# Reading a nanobody interface with ribosomal protein eL30

The target is the large ribosomal subunit protein eL30 from flowering plants: MVAAKKTKKTHESINNRLALVMKSGKYTLGYKTVLKSLRSSKGKLIIIANNCPPLRKSEIEYYAMLAKVGVHHYNGNNVDLGTACGKYYRVCCLSIVDPGDSDIIKTLPGDQ

The starting binder is a nanobody of 121 residues: QLQLVESGGGLVQAGGSMRLSCAASGTFPVLAMGWHRQAPGKQRELVARIASIATNYDDSVKGRFTISRDNTKNTVYLQMNSLKVEDTAVYYCAALVREYVGGRYVDRLYWGQGTQVTVSS

The predicted pose of the binder on its target:
Amino acid sequence: MVAAKKTKKTHESINNRLALVMKSGKYTLGYKTVLKSLRSSKGKLIIIANNCPPLRKSEIEYYAMLAKVGVHHYNGNNVDLGTACGKYYRVCCLSIVDPGDSDIIKTLPGDQ
Amino acid sequence: QLQLVESGGGLVQAGGSMRLSCAASGTFPVLAMGWHRQAPGKQRELVARIASIATNYDDSVKGRFTISRDNTKNTVYLQMNSLKVEDTAVYYCAALVREYVGGRYVDRLYWGQGTQVTVSS
Repeated sequence: MVAAKKTKKTHESINNRLALVMKSGKYTLGYKTVLKSLRSSKGKLIIIANNCPPLRKSEIEYYAMLAKVGVHHYNGNNVDLGTACGKYYRVCCLSIVDPGDSDIIKTLPGDQ
Repeated sequence: QLQLVESGGGLVQAGGSMRLSCAASGTFPVLAMGWHRQAPGKQRELVARIASIATNYDDSVKGRFTISRDNTKNTVYLQMNSLKVEDTAVYYCAALVREYVGGRYVDRLYWGQGTQVTVSS
């Protein structure tokens, strides 16, 4: 019950919460703007697609560690993450600056 | 090079159901598909989108519309239930396609010609 439900719940939960951030919050999409958000202390949560290039992923993780910002590894590729954000382009990573009405920051990772 | 063939539109009574379909014809992989709509005097807006594992729905259609995809036919479906007069619009299919052009892969968005959905009270 727990493992299978957790995986399915996490996908639904994240996608719905991301959609709400896109409507009501502030965010930046893409590698360079994610790094900028970390350097300027504006990013609150980083989400990385499962096919983000390893060097790019490692750099984002390093800057997030320095800024004490959480990183969530999304269980979909950059097309799926883009779709969850309501975009018809690939999103390899994103930074949530203001979650708006979404509880995404409180509930990631693995929130029931 | 890619063609999108939409079908299934028409006139339906409020409370009714309708299924739209859109087939992508071409040799390149289709990464994501979706539906947008444009009501008279309004801008085109997202209805639903589907990729490999992710979907996204506009709030106004959640719980009423379901997007699904048959990857073997490169066809996307929109099952529209509990239709309202406000759902009246031209519905456009969209497809994100990975193309190989000039020795490089590029992603390109294609649009269908649109199909009219009219919901009468």

Residues are numbered sequentially along each chain, not by an antibody scheme. Every structure and effect described here is computed, not measured.

The site centers on the target's helical stretch from Val79 to Cys85 and the loop that follows, from Gly86 to Arg90. The nanobody's second binding loop, CDR2, lies against the helix, where its backbone hydrogen-bonds to target Asp80. CDR1 reaches target Val79 and Tyr88, while CDR3 meets Tyr88 and Arg90. Framework Asp59 forms a salt bridge with target Lys23.

Each mutant is built on the best design so far and compared with it.

## CDR1 and CDR2 around target Thr83

Think of Ala32Asn + Asn56Tyr as a predicted upgrade to binding over the starting design. Binder Ala32 only grazes the target, whereas Asn32 hydrogen-bonds to target Thr83 and the backbone of Tyr88. Binder position 56 trades a hydrogen bond to the backbone of target Ala84 for aromatic packing against Ala19, Cys85 and Gly86. Nearby, target Gly86 gains contact with binder Leu46 and loses a hydrogen bond from binder Arg49. Either swap could supply the gain, and both are carried forward.

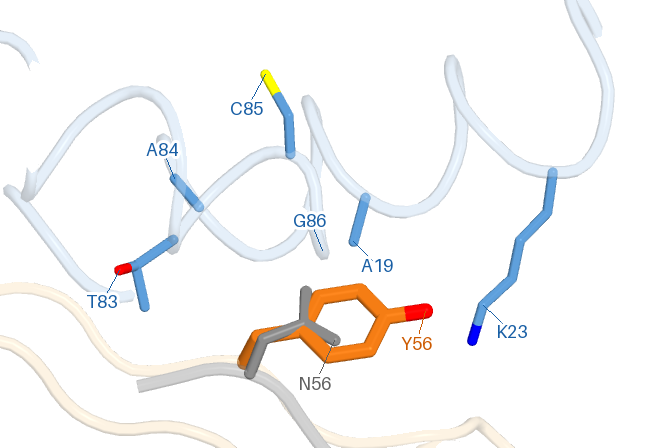
Asn56Tyr, with the old side chain in gray, the new one in orange, and target residues including Ala19, Cys85 and Gly86 in blue. Throughout, dashed lines are the polar contacts of just the one model drawn; a bond that most other predictions lack is treated as absent in the text.

Given Asn32Ile + Asp107Ser, predicted binding drops. Isoleucine cannot make the side-chain hydrogen bonds of Asn32, and serine lacks the charge that pairs Asp107 with target Arg90. The nanobody adopts a different pose, with Ile32 against target Ser58, Glu59 and Tyr62. This suggests that one or both polar contacts help hold the original orientation.

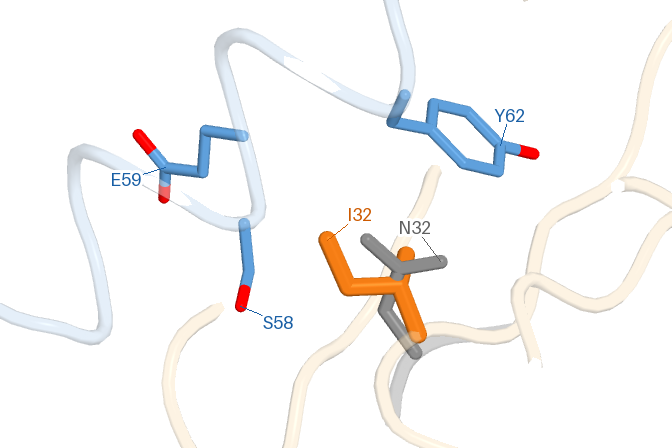
Asn32Ile beside target Ser58, Glu59 and Tyr62, with the earlier binder superimposed on the mutant's pose.

Introduced into the best design so far, Ile50Asn + Thr55Asn produces a large loss in predicted binding. Both original residues only brush the target around Thr83, so their contacts do not explain the result, and the mutant cannot be placed reliably. One possibility is that these side chains support the shape of CDR2.

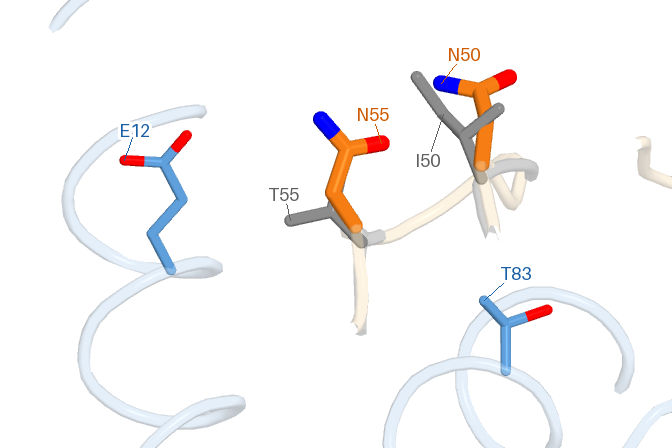
Ile50Asn + Thr55Asn superimposed on the earlier design's pose, with target Glu12 and Thr83.

## The leucines facing target Val79 and Tyr88

Given Leu31Ile + Leu109Glu, the mutant is expected to fall far short of the best design so far. Binder Leu31 ordinarily rests on target Val79, and binder Leu109 on target Tyr88. No dependable pose emerges to show new contacts. Putting a charge against the aromatic ring may be costly, but so may moving the branch point of side chain 31.

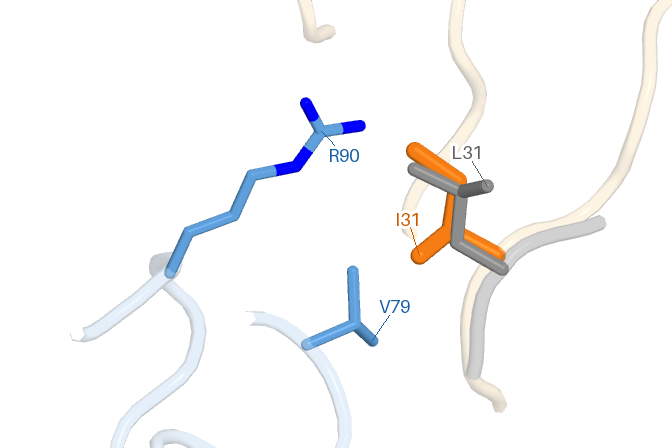
Leu31Ile near target Val79 and Arg90.

What is modeled next is Leu31Asn + Leu109Trp, and it appears to impair binding severely. The same two hydrophobic contacts are at stake, with position 31 now polar and position 109 much bulkier. The mutant's placement is uncertain, so lost packing and crowding are both only plausible explanations.

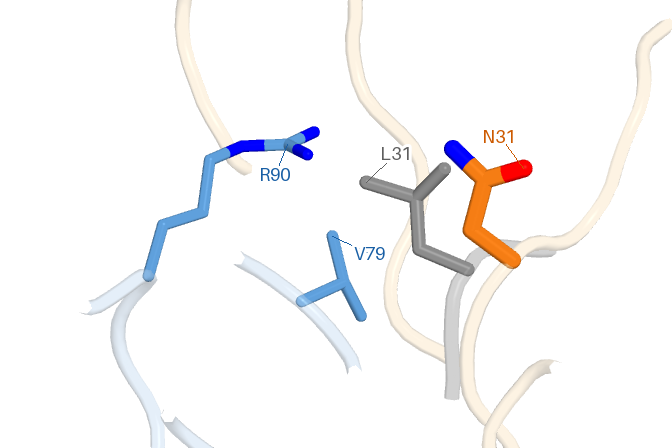
Leu31Asn near target Val79 and Arg90.

Think of Leu31Ile + Asn32His as a major predicted downgrade. Binder Leu109 is intact this time, yet there is again no trustworthy pose. Isoleucine may fit target Val79 poorly, or the histidine ring may fail to reproduce asparagine's bonds to target Thr83 and Tyr88. The pairing cannot separate these effects.

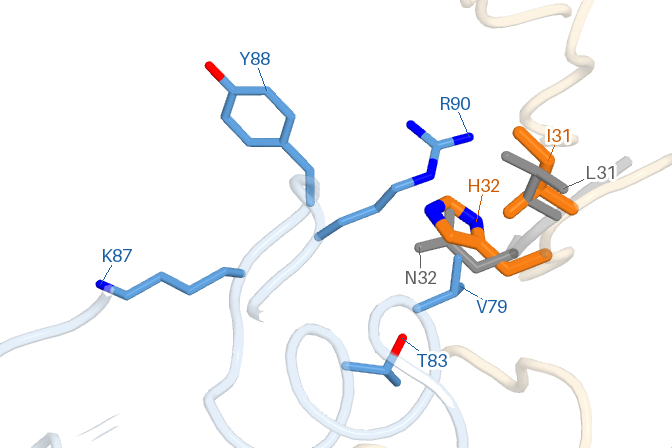
Leu31Ile + Asn32His among target Val79, Thr83, Lys87, Tyr88 and Arg90.

## CDR2 on the helix, CDR3 on the loop

With Ala51Val + Tyr56His, predicted binding drops sharply. Binder Ala51 nestles against target Val79, Asp80 and Thr83, where even valine may be too large. Histidine also offers less surface than tyrosine to the target patch around Ala19. Neither idea can be checked, because the mutant has no well-defined position on the target.

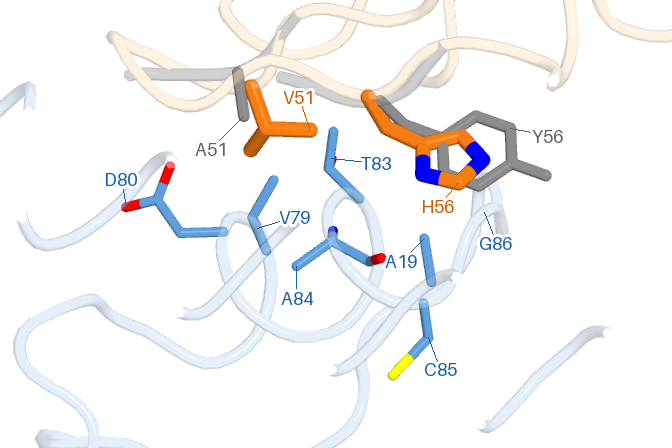
Ala51Val + Tyr56His superimposed on the earlier design's pose, with target Ala19, Val79, Asp80, Thr83 and Gly86.

Introducing Tyr56His + Asp107Glu produces a loss in computed binding. His56 still touches target Ala19 and Gly86 and adds a hydrogen bond to the backbone of Ala84, but it gives up Cys85. Glu107 keeps the salt bridge to target Arg90, while binder Asn32 loses its bond to target Thr83. Reduced ring packing or the longer acidic side chain could be responsible.

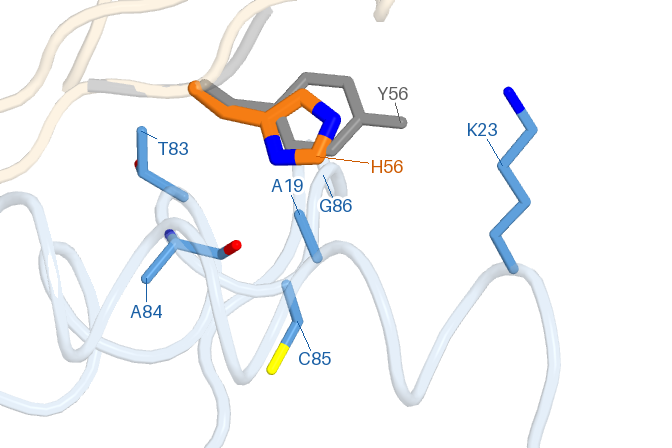
Tyr56His beside target Ala19, Ala84, Cys85 and Gly86.

Given Arg98Glu + Leu109Met, the mutant is expected to surpass the best design so far. Binder Arg98 holds a positive charge close to the positive Arg90 of the target, and Glu98 turns that encounter into a salt bridge. Met109 lies against target Tyr88, as leucine does. Binder Asn32 also gains packing with target Val79, and binder Asp107 with target Arg90. Charge reversal is the likeliest explanation, although it is not tested alone. Both swaps are carried forward.

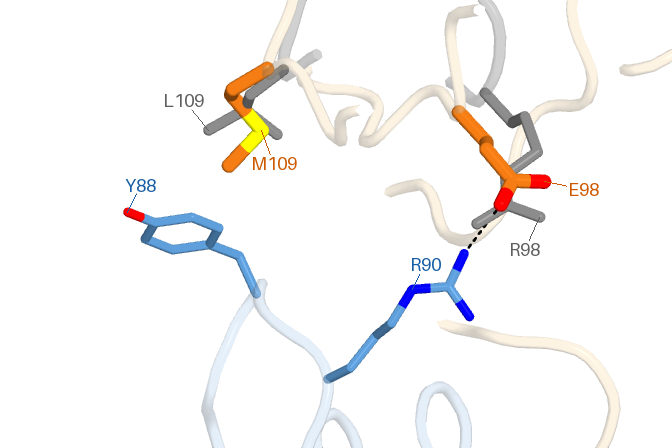
Arg98Glu + Leu109Met beside target Tyr88 and Arg90.

Modeling Leu31Pro + Tyr56Trp suggests that it impairs binding greatly, and it yields no reliable arrangement of the complex. Proline removes the leucine that meets target Val79 and constrains the CDR1 backbone. Tryptophan may overfill the space where Tyr56 now touches target Ala19, Thr83 and Gly86.

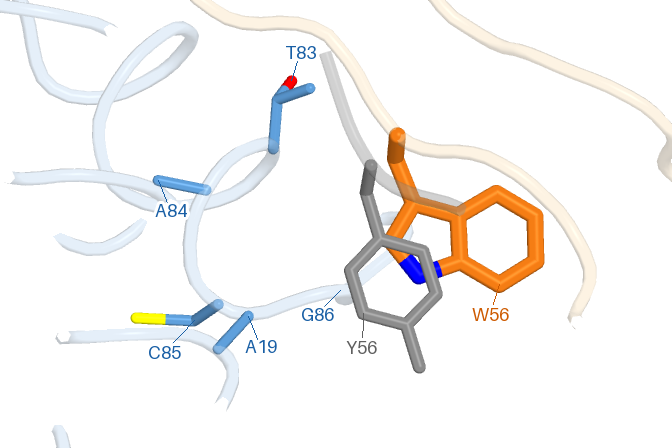
Tyr56Trp near target Ala19, Thr83, Cys85 and Gly86.

Think of Ala51Trp + Ile53Ser as a steep downgrade to predicted binding. The new contacts are uncertain, but a large indole seems unlikely to fit where alanine's methyl group meets the target helix. Serine also has little surface with which to replace the packing of Ile53 against target His11 and Asp80.

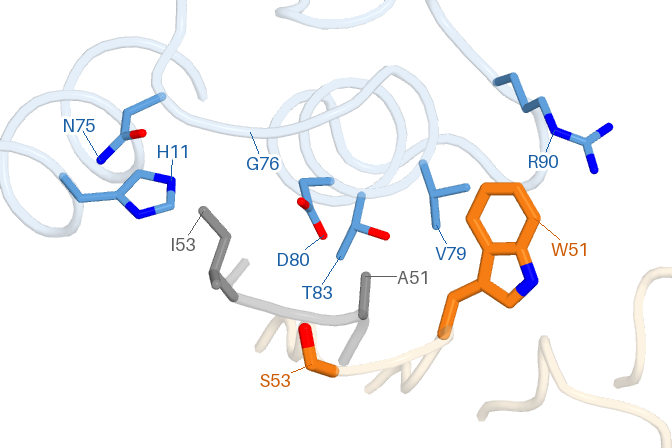
Ala51Trp + Ile53Ser among target His11, Gly76, Val79, Asp80 and Thr83.

Given Arg104Ser + Met109Leu, predicted binding rises. Neither arginine nor serine at binder position 104 makes a lasting target contact, and the restored Leu109 meets target Tyr88 just as methionine does. The contacts therefore do not explain the gain. Leucine may fit the ring better, or removing a positive charge from CDR3 may help indirectly. Both swaps are kept.

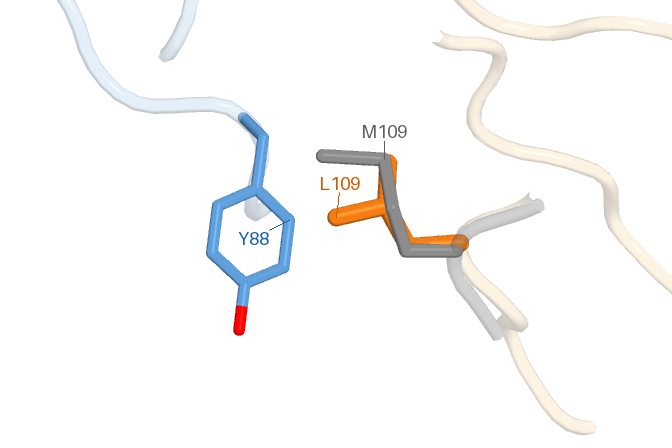
Met109Leu against target Tyr88.

## Around target Asp80 and Thr83

Introduced into the best design so far, Pro29Asn + Ile53Arg produces essentially no net change in predicted binding. Binder position 29 has no persistent contact in either form. Arg53 gives up target His11, gains a hydrogen bond to target Asn75 and keeps its backbone bond to target Asp80, although binder Ala54 loses its own. The gains and losses may cancel, and the swaps are not adopted.

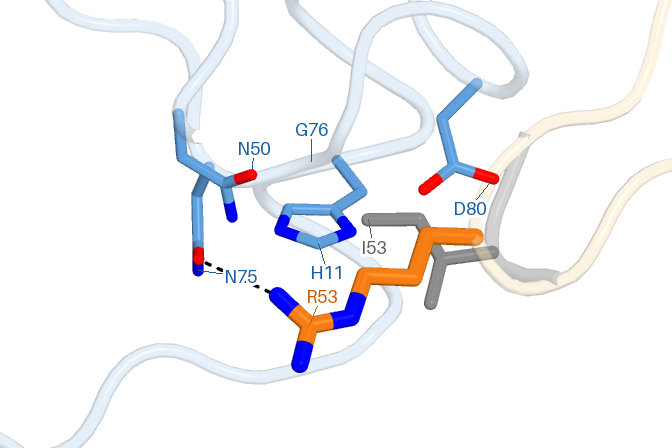
Ile53Arg among target His11, Asn75, Gly76 and Asp80.

Given Ile50Val + Ile53Phe, the mutant is expected to roughly equal the best design so far. Val50, like isoleucine, only skims target Thr83. Phe53 lies against target His11, Gly76 and Asp80 and preserves the backbone bond. Binder Asn32 loses its contact with target Val79 and its bond to Thr83, so these can evidently go without a net penalty here. Neither swap is kept.

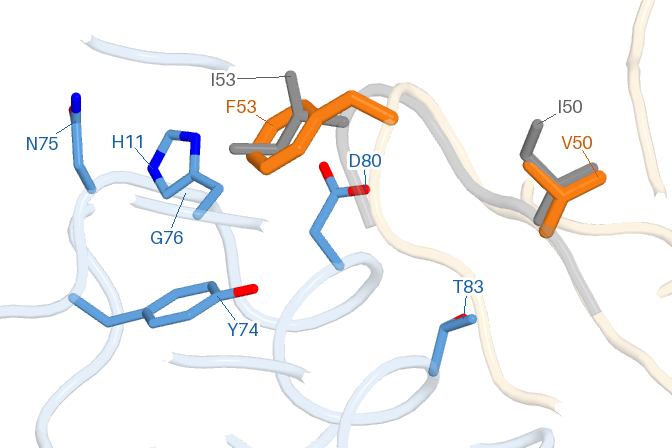
Ile50Val + Ile53Phe with target His11, Gly76, Asp80 and Thr83.

What is modeled here is Asn32Leu + Ile50Asn, and it appears to impair binding badly, leaving the pose unresolved. Leucine resembles asparagine in size but cannot make its side-chain bonds to target Thr83 and Tyr88. Binder Asn50 again accompanies a large loss, whereas valine is tolerated, which hints that this position needs a hydrophobic residue for structural reasons.

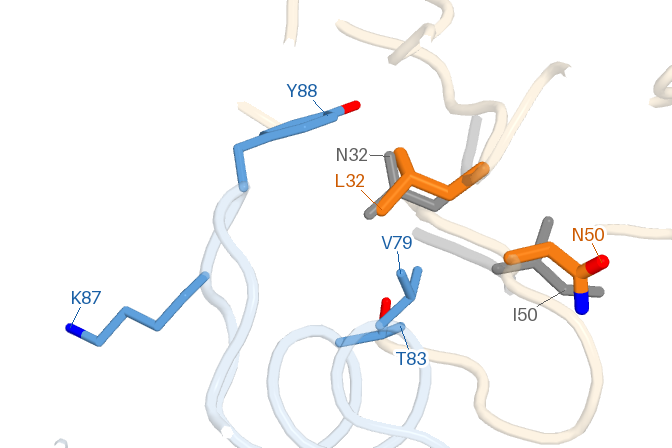
Asn32Leu + Ile50Asn with target Val79, Thr83, Lys87 and Tyr88.

Think of Arg49Tyr + Ala54Val as a predicted downgrade. Binder Arg49 spans target Thr83 and Tyr88, but tyrosine retains only Tyr88. Val54 adds contact with target Ala84 while losing the backbone bond to Asp80. Binder Ala51 also slips off target Asp80, and binder Leu96 off target Tyr88. Since the bond from position 54 is lost without net cost alongside Arg53, the wider loss of packing may matter more.

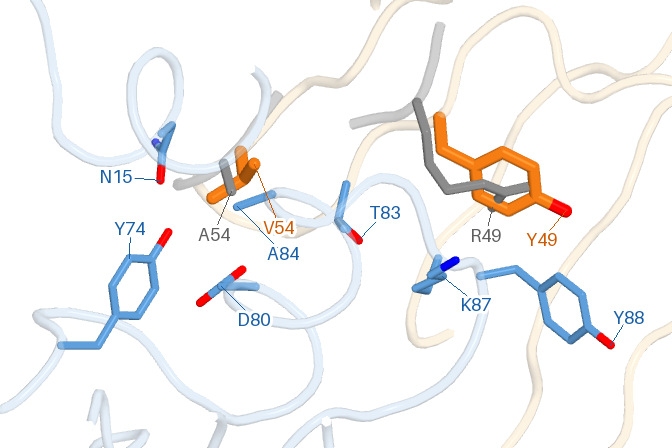
Arg49Tyr + Ala54Val with target Asp80, Thr83, Ala84 and Tyr88.

With Asn32Trp + Arg49Ser, computed binding drops. Trp32 still hydrogen-bonds to target Thr83 and lies against Thr83 and Tyr88, but lacks asparagine's bond to the Tyr88 backbone. The short Ser49 scarcely reaches the target. Target Tyr88 gains binder His36 as a neighbor and loses binder Leu96. The added aromatic surface apparently does not make up for what is removed.

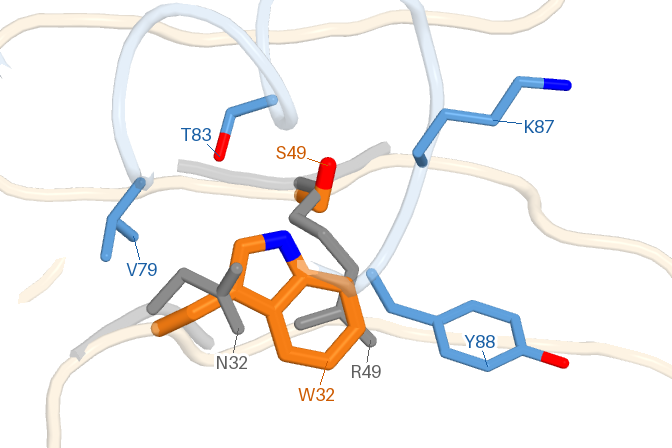
Asn32Trp + Arg49Ser with target Val79, Thr83, Lys87 and Tyr88.

Introducing Val30Ile + Ile53Arg produces about the same predicted binding as the best design so far. Binder position 30 makes no consistent contact before or after. Arg53 again exchanges target His11 for Asn75, and binder Ala54 again loses its bond to target Asp80. The repeat with a different partner swap supports reading this as an even trade, and the pair is not adopted.

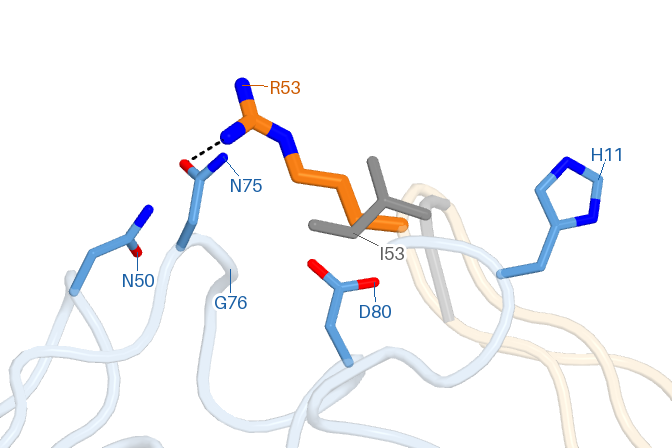
Ile53Arg beside target His11, Asn75 and Asp80.

## The interface as a whole

The best design overall carries Ala32Asn + Asn56Tyr + Arg98Glu + Arg104Ser: QLQLVESGGGLVQAGGSMRLSCAASGTFPVLNMGWHRQAPGKQRELVARIASIATYYDDSVKGRFTISRDNTKNTVYLQMNSLKVEDTAVYYCAALVEEYVGGSYVDRLYWGQGTQVTVSS

It is predicted to bind far better than the starting nanobody, with moderate confidence in the modeled interface.

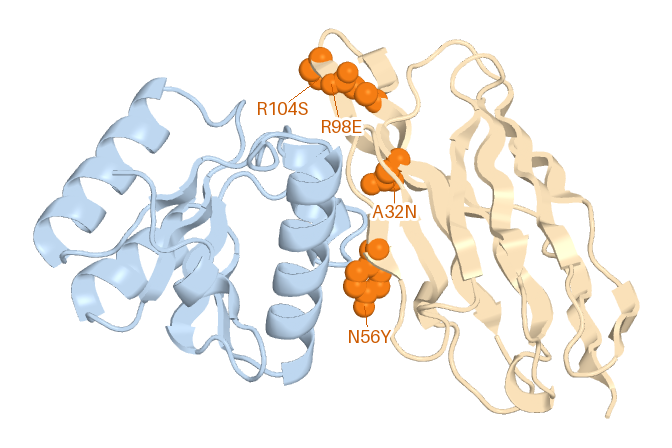
The final complex, with the target in pale blue, the binder in pale orange and the side chains that differ from the start as orange spheres.

At the target loop, the predictions favor acidic binder residues, Glu98 and Asp107, around target Arg90, and binder Leu96 and Leu109 against target Tyr88. Binder Asn32 and Arg49 each link that loop to the helix, the first through hydrogen bonds and the second through the packing of a long side chain.

Along the helix, they favor binder Leu31 on target Val79, small alanines at binder positions 51 and 54 where the CDR2 backbone approaches target Asp80, and binder Tyr56 over target Ala19, Cys85 and Gly86. Binder position 53 is more permissive, accepting isoleucine, phenylalanine or arginine with its backbone bond intact.

Because the swaps come in pairs, advice on any single position remains an inference. Within that limit, the predictions favor avoiding positive charge beside target Arg90 and, on the binder, avoiding bulk at position 51, asparagine at position 50, a charged or very large residue at position 109, and replacement of Leu31, Asn32, Arg49 or Tyr56.